Researcher: The target is a CYTH domain-containing protein from Bacillaceae, possibly just one domain, with this sequence: MQEIEIEFKNILNEKQYNQLREKWFNDQEPKKQTNYYFETDDFQLKNHQSALRIRKKNDQYIATLKQPRDEGLLETHDQLTDDEANQWFDNQVILKENIQKQLSPLNIDLDQINYKGELTTYRLEKSVNNFIVVLDYSRYNGVEDFELEIESPLYQEGKAFFEQILDEHNIEKQPSINKIQRFFNTLE

The starting design is an 89-residue minibinder: VSSVNVSFSPEQLRAVMPSPEQMREFRRRYEAAAGDPAGRAAVRQEAVDGQVEAALELMAPYDPTEADAREILDDHLRYQFDGPWGGPQ

Computed backbone of the complex, before any changes:
């Protein structure tokens, strides 16, 4: 039986981020991850409830297509060589086997998919008691944001810890929009 | 708008989401309400109403309130209807 995963998230300003970083992570280096987003100029992937990205991991590029399904989230992956990823970054997006199979039935102009830019996240993460505390510093399109995440094994304990942190640091409870939406909202 | 993110396995998601037949009808109504945020919210609320008891049962070991379960269901319905673009997460 798989356990459910519970995360509490909140937007931070820079002062709040720095206070929490000093509290939990003063001696840690963040881990860097970069997402590279792809779309048509008229948002044909979004209009099909889909998103396409490349993530660089362990010197390998993985393209991921995300789509909804009646039975849950569908993620489709294709590994790219360095040369293939560079072609995508140069707006020569040649879909590989798995993603091509998922997208070809849709009424999308696949040759119009192009590179839109990157979102880089610097993540700090550690265990505090039974919780995992996460601070994300993200940069994209000339802007930056800061985010707190609390992962918890139990809903009420996690909620209480999360709300205690917000209260102690005078953080207004404020839901964040997801990173892909933040990226595209700031794209000119 | 939610500050909590709850991830279910595919099997767990099937246990708390409307049946495939129900989802086809909710999706039709949701798409018909394009450009009408209040109408779309009403479709989601109706779907949530029908599933809250199943969500409370699945999540019983985690002790959520009914309000929490409703918020969690609404988040998943946004994701089901709008894909990775759904909701403010």
């Amino acid at each position: 039986m798989q356990e459910i995963e519970i995360e509490f998230k909140n937007i931070l300003n820079e002062k709040q981020y720095n206070q929490l970083r000093e509290k939990w992570f003063n001696d840690q280096e963040p881990k860097k991850q970069t997402n590279y987003y792809f779309e048509t100029d008229d948002f044909q992937l979004k209009n099909h409830q889909s998103a396409l990205r490349i993530r660089k991991k362990n010197d390998q590029y993985i393209a991921t297509l995300k789509q909804p399904r009646d039975e849950g989230l569908l993620e489709t992956h294709d590994q790219l060589t360095d040369d293939e990823a560079n072609q995508w970054f140069d707006n020569q997006v040649i879909l590989k086997e798995n993603i091509q199979k998922q997208l070809s039935p849709l009424n999308i102009d696949l040759d119009q998919i192009n590179y839109k830019g990157e979102l880089t996240t610097y993540r700090l993460e550690k265990s505090v008691n039974n919780f995992i505390v996460v601070l994300d510093y993200s940069r994209y399109n000339g802007v930056e944001d800061f985010e707190l995440e609390i992962e918890s094994p139990l809903y009420q304990e996690g909620k209480a810890f999360f709300e205690q942190i917000l209260d102690e640091h005078n953080i207004e409870k404020q839901p964040s929009i997801n990173k892909i939406q933040r990226f595209f909202n700031t794209l000119e | 708008v939610s500050s909590v993110n709850v991830s279910f396995s595919p099997e767990q998601l099937r246990a708390v989401m409307p049946s495939p037949e129900q989802m086809r009808e909710f999706r039709r109504r949701y798409e018909a309400a394009a450009g009408d945020p209040a109408g779309r919210a009403a479709v989601r609320q109706e779907a949530v109403d029908g599933q809250v008891e199943a969500a409370l049962e699945l999540m019983a070991p985690y002790d959520p309130t009914e309000a929490d379960a409703r918020e969690i269901l609404d988040d998943h319905l946004r994701y089901q209807f709008d894909g990775p673009w759904g909701g403010p997460q």

Where does it sit?

Modeller: Its strand pairs with the target's strand around E5 to K9, while its helices and loops reach target residues D70 to L73, Y155 to K159, and a patch around F43 and F184. All structures and outcomes here are computed, not measured. Mutated positions are always the binder's, and their contact partners the target's. Each trial alters the baseline, the best design so far.

Researcher: Helix residue Q12 hydrogen-bonds to the backbone of target Q2, and loop residue P64 rests against Y155. What is the net effect of Q12Y with P64D?

Modeller: A predicted loss in binding. Y12 finds no steady partner, D64 hydrogen-bonds to Q156, and the binder shifts, losing its backbone bond to target K9. Removing proline may loosen the loop.

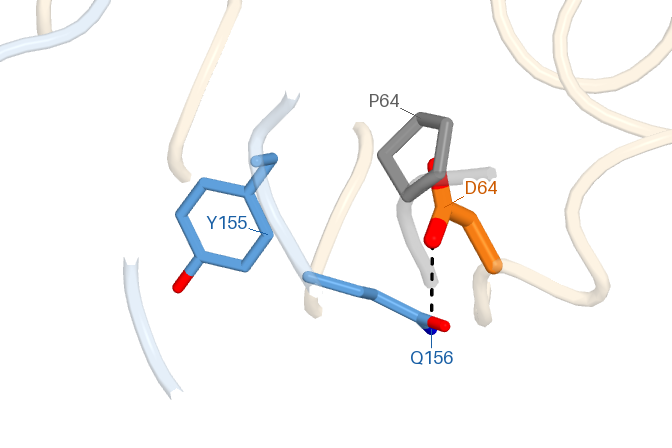
P64D near target Y155 and Q156, with the old side chain gray, the new one orange and target residues blue. In every panel, a dashed line is a polar contact in that particular model; the text counts only contacts that most of the models share.

Researcher: In the fourth helix, D68 hydrogen-bonds to Y155 and Q156 and pairs with K159, while I72 touches Y155. Does the binder do better with D68G and I72W?

Modeller: No, predicted binding is far worse. No reliable pose emerges, so I can only infer that glycine weakens the helix or tryptophan crowds the site.

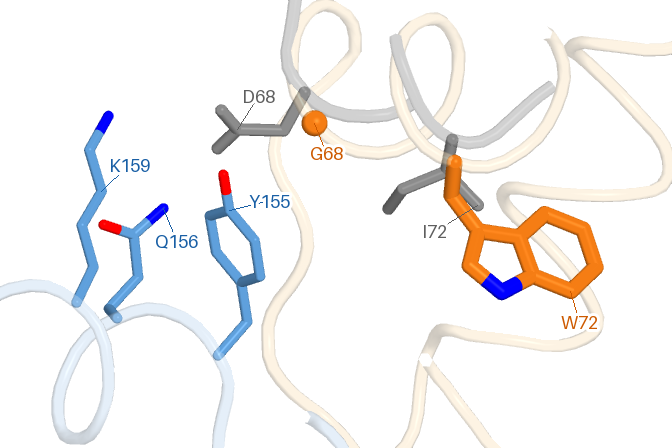
D68G and I72W near target Y155, Q156 and K159.

Researcher: In the loops, S3 pairs backbones with K9 and touches F162, while G87 grazes N178. Does S3R with G87L outperform the baseline?

Modeller: No, it is predicted to underperform. R3 keeps the backbone bond and reaches Q174 and P175, while L87 gains nothing. Binder V1 loses P175 and binder D68 its salt bridge, which may outweigh the additions.

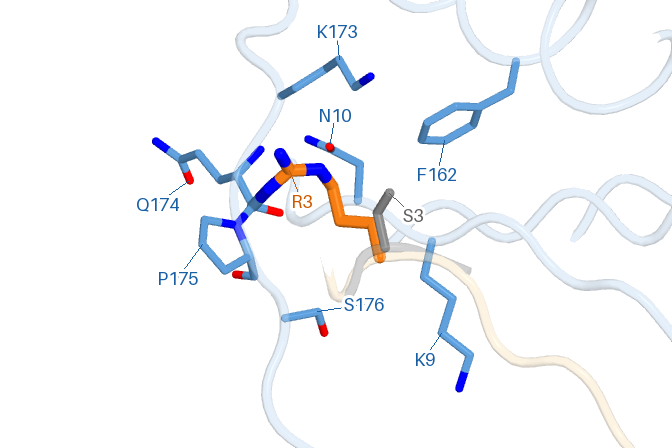
S3R near target K9, F162, Q174 and P175.

Researcher: Loop residues F8 and Q89 lie against I4 and N178, respectively. Do F8Y and Q89W enhance binding?

Modeller: No, modelled binding is essentially unaltered, so the baseline stays. Y8 still meets I4, and W89 only brushes K66 and N178, probably burying little of its ring.

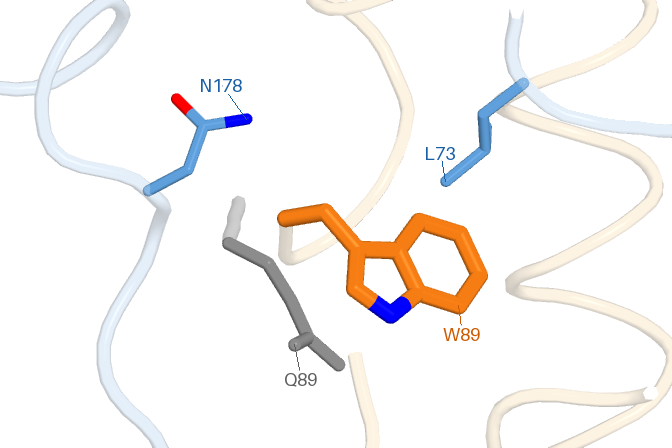
Q89W near target L73 and N178, with the old binder overlaid on the new pose.

Researcher: Q12 has its bond to Q2, and Q80, in the fourth helix, skims the target loop around R69. Would Q12D with Q80F be worth keeping?

Modeller: No, predicted binding declines. F80 settles against G72, but D12 loses the hydrogen bond. Both replacements of Q12 lose it, suggesting it helps, though neither comes alone.

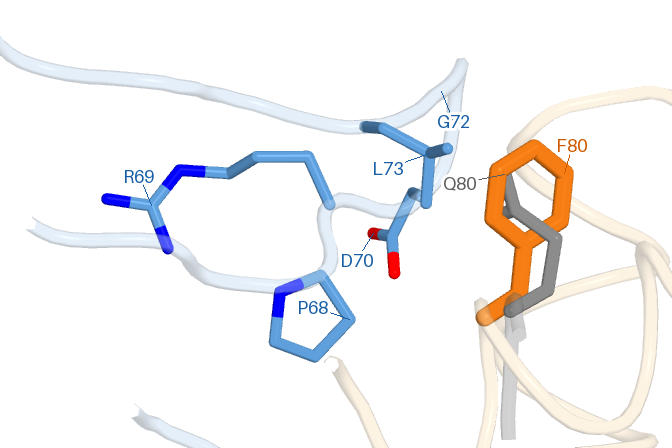
Q80F near target P68, R69, D70 and G72.

Researcher: L13, in the first helix, touches E71, and D68 engages Y155, Q156 and K159. What is the net effect of L13F with D68E?

Modeller: A predicted gain in binding, and both mutations enter the baseline. F13 spreads across D70, E71 and G72. E68 gives up the hydrogen bonds but retains Y155 contact and the K159 salt bridge. The broader ring plausibly covers the target loop better, though either mutation could be responsible.

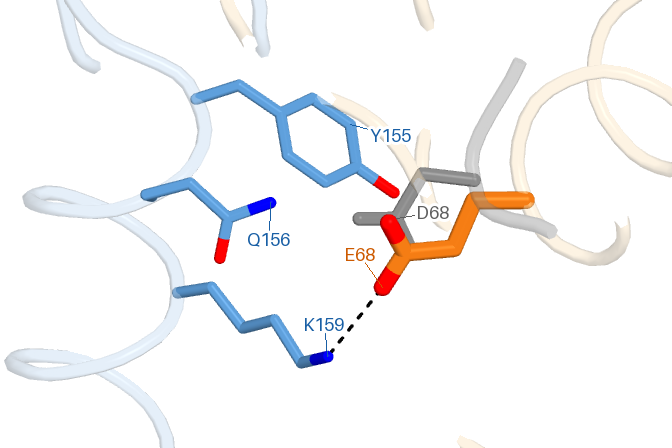
D68E near target Y155, Q156 and K159.

Researcher: Strand residue S7 pairs backbones with E5, and helix residue Y79 contacts Q67, P68 and L73. Is binding better with S7R and Y79E?

Modeller: Yes, it is predicted to be better, and this becomes the baseline. R7 keeps the pairing and adds packing and a salt bridge with E5, while E79 touches only L73. A positive charge likely suits this acidic target strand, but its share is not isolated.

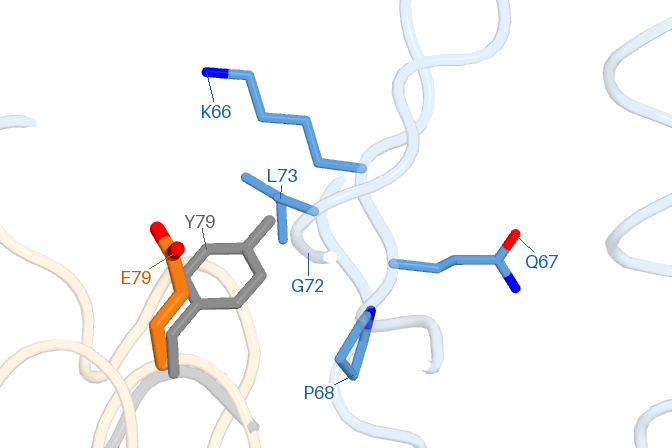
Y79E near target Q67, P68 and L73.

Researcher: Strand residue N5 pairs backbones with E7, and helix residue R14 forms a salt bridge with E71. Does N5D with R14A outperform the baseline?

Modeller: No, it underperforms badly in the prediction. D5 keeps the pairing and gains a salt bridge with K9, but sits near negatively charged E7. A14 has no steady contact. Repulsion and the lost E71 bridge may both contribute.

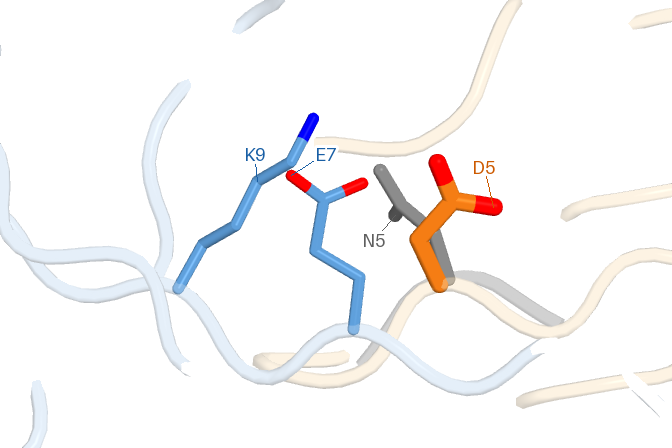
N5D near target E7 and K9.

Researcher: Y62, in the third helix, hydrogen-bonds to the I4 backbone and nestles among I4, I6 and Y155. Helix residue D82 hardly reaches Q49. Do Y62A and D82P enhance binding?

Modeller: No, they sharply reduce predicted binding, leaving no trustworthy pose. Alanine may leave a hydrophobic gap, and proline may distort the fourth helix.

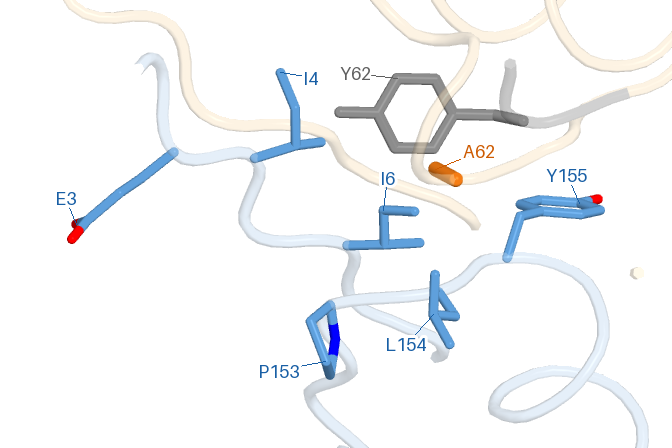
Y62A near target I4, I6 and Y155.

Researcher: In the loops, the D63 backbone bonds to Q156, and G83 lightly touches Q49 and P68. Would D63P with G83N be worth adopting?

Modeller: No, computed binding declines steeply. P63 keeps its bond and N83 makes one to Q181, but the pose shifts, and binder N5 pairs with K9 instead of E7. That slipped strand could explain the loss.

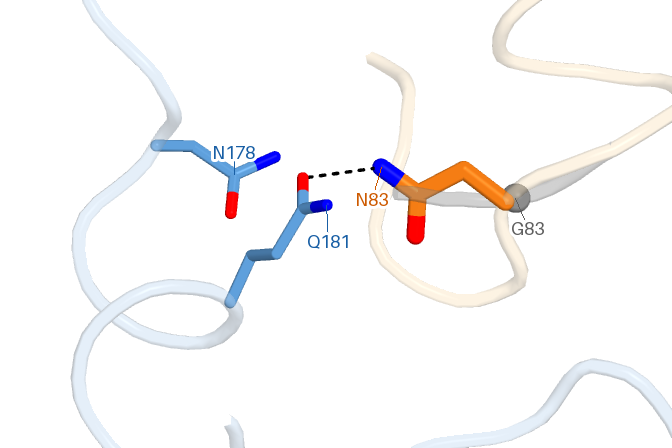
G83N near target N178 and Q181, with the old binder overlaid on the new pose.

Researcher: R7 holds E5 through both backbone and side chain, and D63 bonds to Q156. What is the net effect of R7P with D63E?

Modeller: A net loss in predicted binding. E63 preserves its backbone bond. P7 touches I4 and E5 but lacks the amide hydrogen for strand pairing and the charge for a salt bridge, a likely cost.

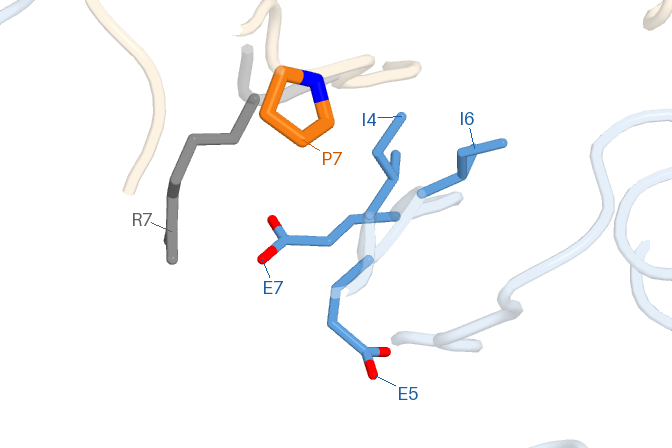
R7P near target I4, E5, I6 and E7.

Researcher: In the fourth helix, E79 contacts L73 and F81 grazes Q49. Does the binder do better with E79Y and F81L?

Modeller: No, predicted binding is much worse. Y79 touches P68 and L73, and L81 still grazes Q49. These contacts do not explain so large a drop.

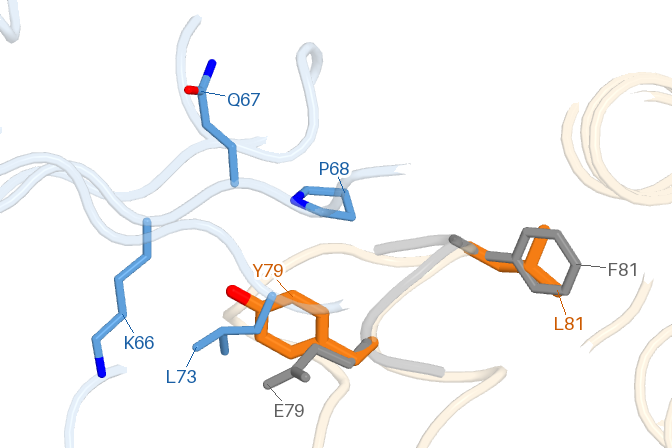
E79Y and F81L with target K66, Q67, P68 and L73.

Researcher: F81 and G83 both sit at the fringe of Q49. Does F81T with G83Q outperform the baseline?

Modeller: No, it is predicted to fall far short. T81 has no steady contact, Q83 only brushes Q181, and binder R7 loses its salt bridge. Perhaps F81 supports the binder's own fold, or glycine permits a turn that larger residues resist.

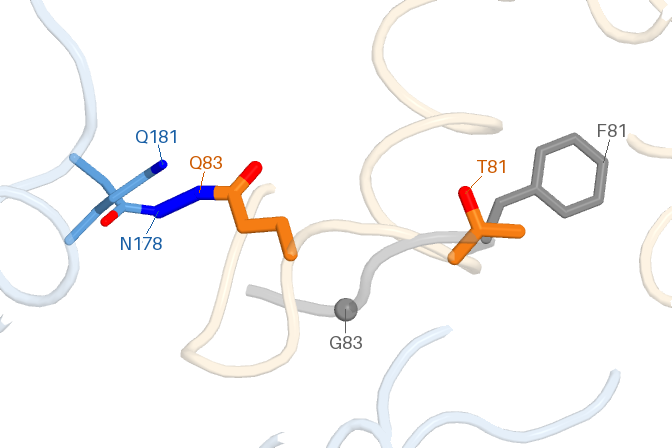
G83Q and F81T with target N178 and Q181, the old binder overlaid on the new pose.

Researcher: In the loops, S9 skims Q2 and the G87 backbone bonds to N178. Do S9N and G87Y enhance binding?

Modeller: No, they greatly reduce modelled binding. N9 hydrogen-bonds to Q2, while Y87 bonds to E39 and lies against residues including K46, I180 and F184. The pose shifts, possibly because tyrosine competes for the patch that binder W85 occupies in the baseline. New contacts need not mean a better fit.

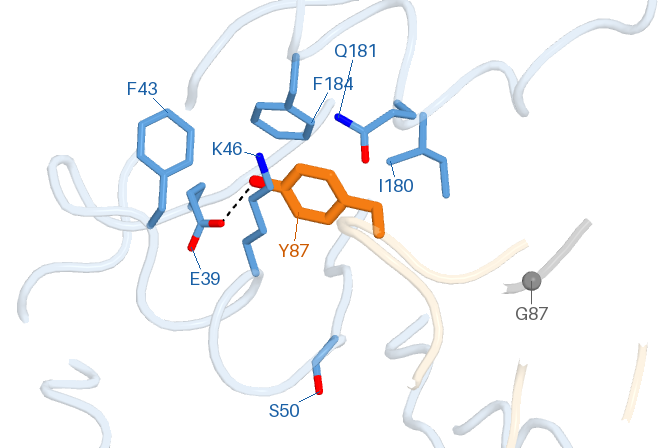
G87Y near target E39, K46, I180 and F184, with the old binder overlaid on the new pose.

Researcher: Strand residue V4 touches target F8 and Y155, and F13 covers D70 to G72. Would V4Y with F13L be worth keeping?

Modeller: No, predicted binding falls sharply. Y4 keeps target F8 but loses Y155, and L13 reaches only E71. Tyrosine may be too bulky here, and leucine may cover too little of the loop.

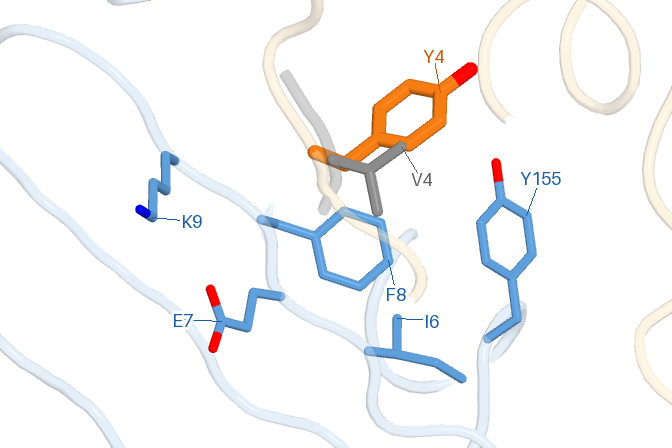
V4Y near target I6, F8 and Y155.

Researcher: Which design ranks best overall?

Modeller: The one carrying S7R, L13F, D68E and Y79E. It has a confidently modelled interface and is predicted to bind far better than the start: VSSVNVRFSPEQFRAVMPSPEQMREFRRRYEAAAGDPAGRAAVRQEAVDGQVEAALELMAPYDPTEAEAREILDDHLREQFDGPWGGPQ

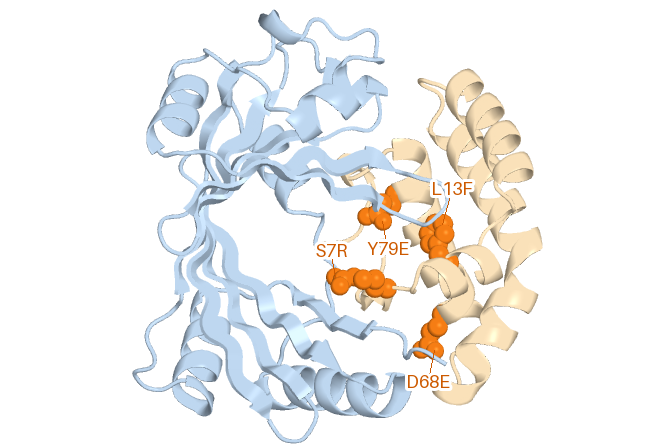
The final complex, with the target pale blue, the binder pale orange and side chains that differ from the start as orange spheres.

Researcher: What does this target want from a binder?

Modeller: Mutations come in pairs here, so individual preferences are inferences. The predictions favor a strand paired through binder positions 3, 5 and 7, with compact valine at 4 and arginine at 7 facing target E5. Against the target's D70 to G72 loop, they favor an aromatic ring at 13 and a positive charge at 14. Binder Y62 covers target I4 and I6, E68 offers an acid to K159, E79 meets L73, and P84 and W85 occupy the patch around A51, F43 and F184.

They also favor retaining binder Q12, F81 and the glycines at 83 and 87. They disfavor proline in the strand, an acid beside target E7, stripping the side chains at 62 or 68, and extra contacts that come at the price of a shifted pose.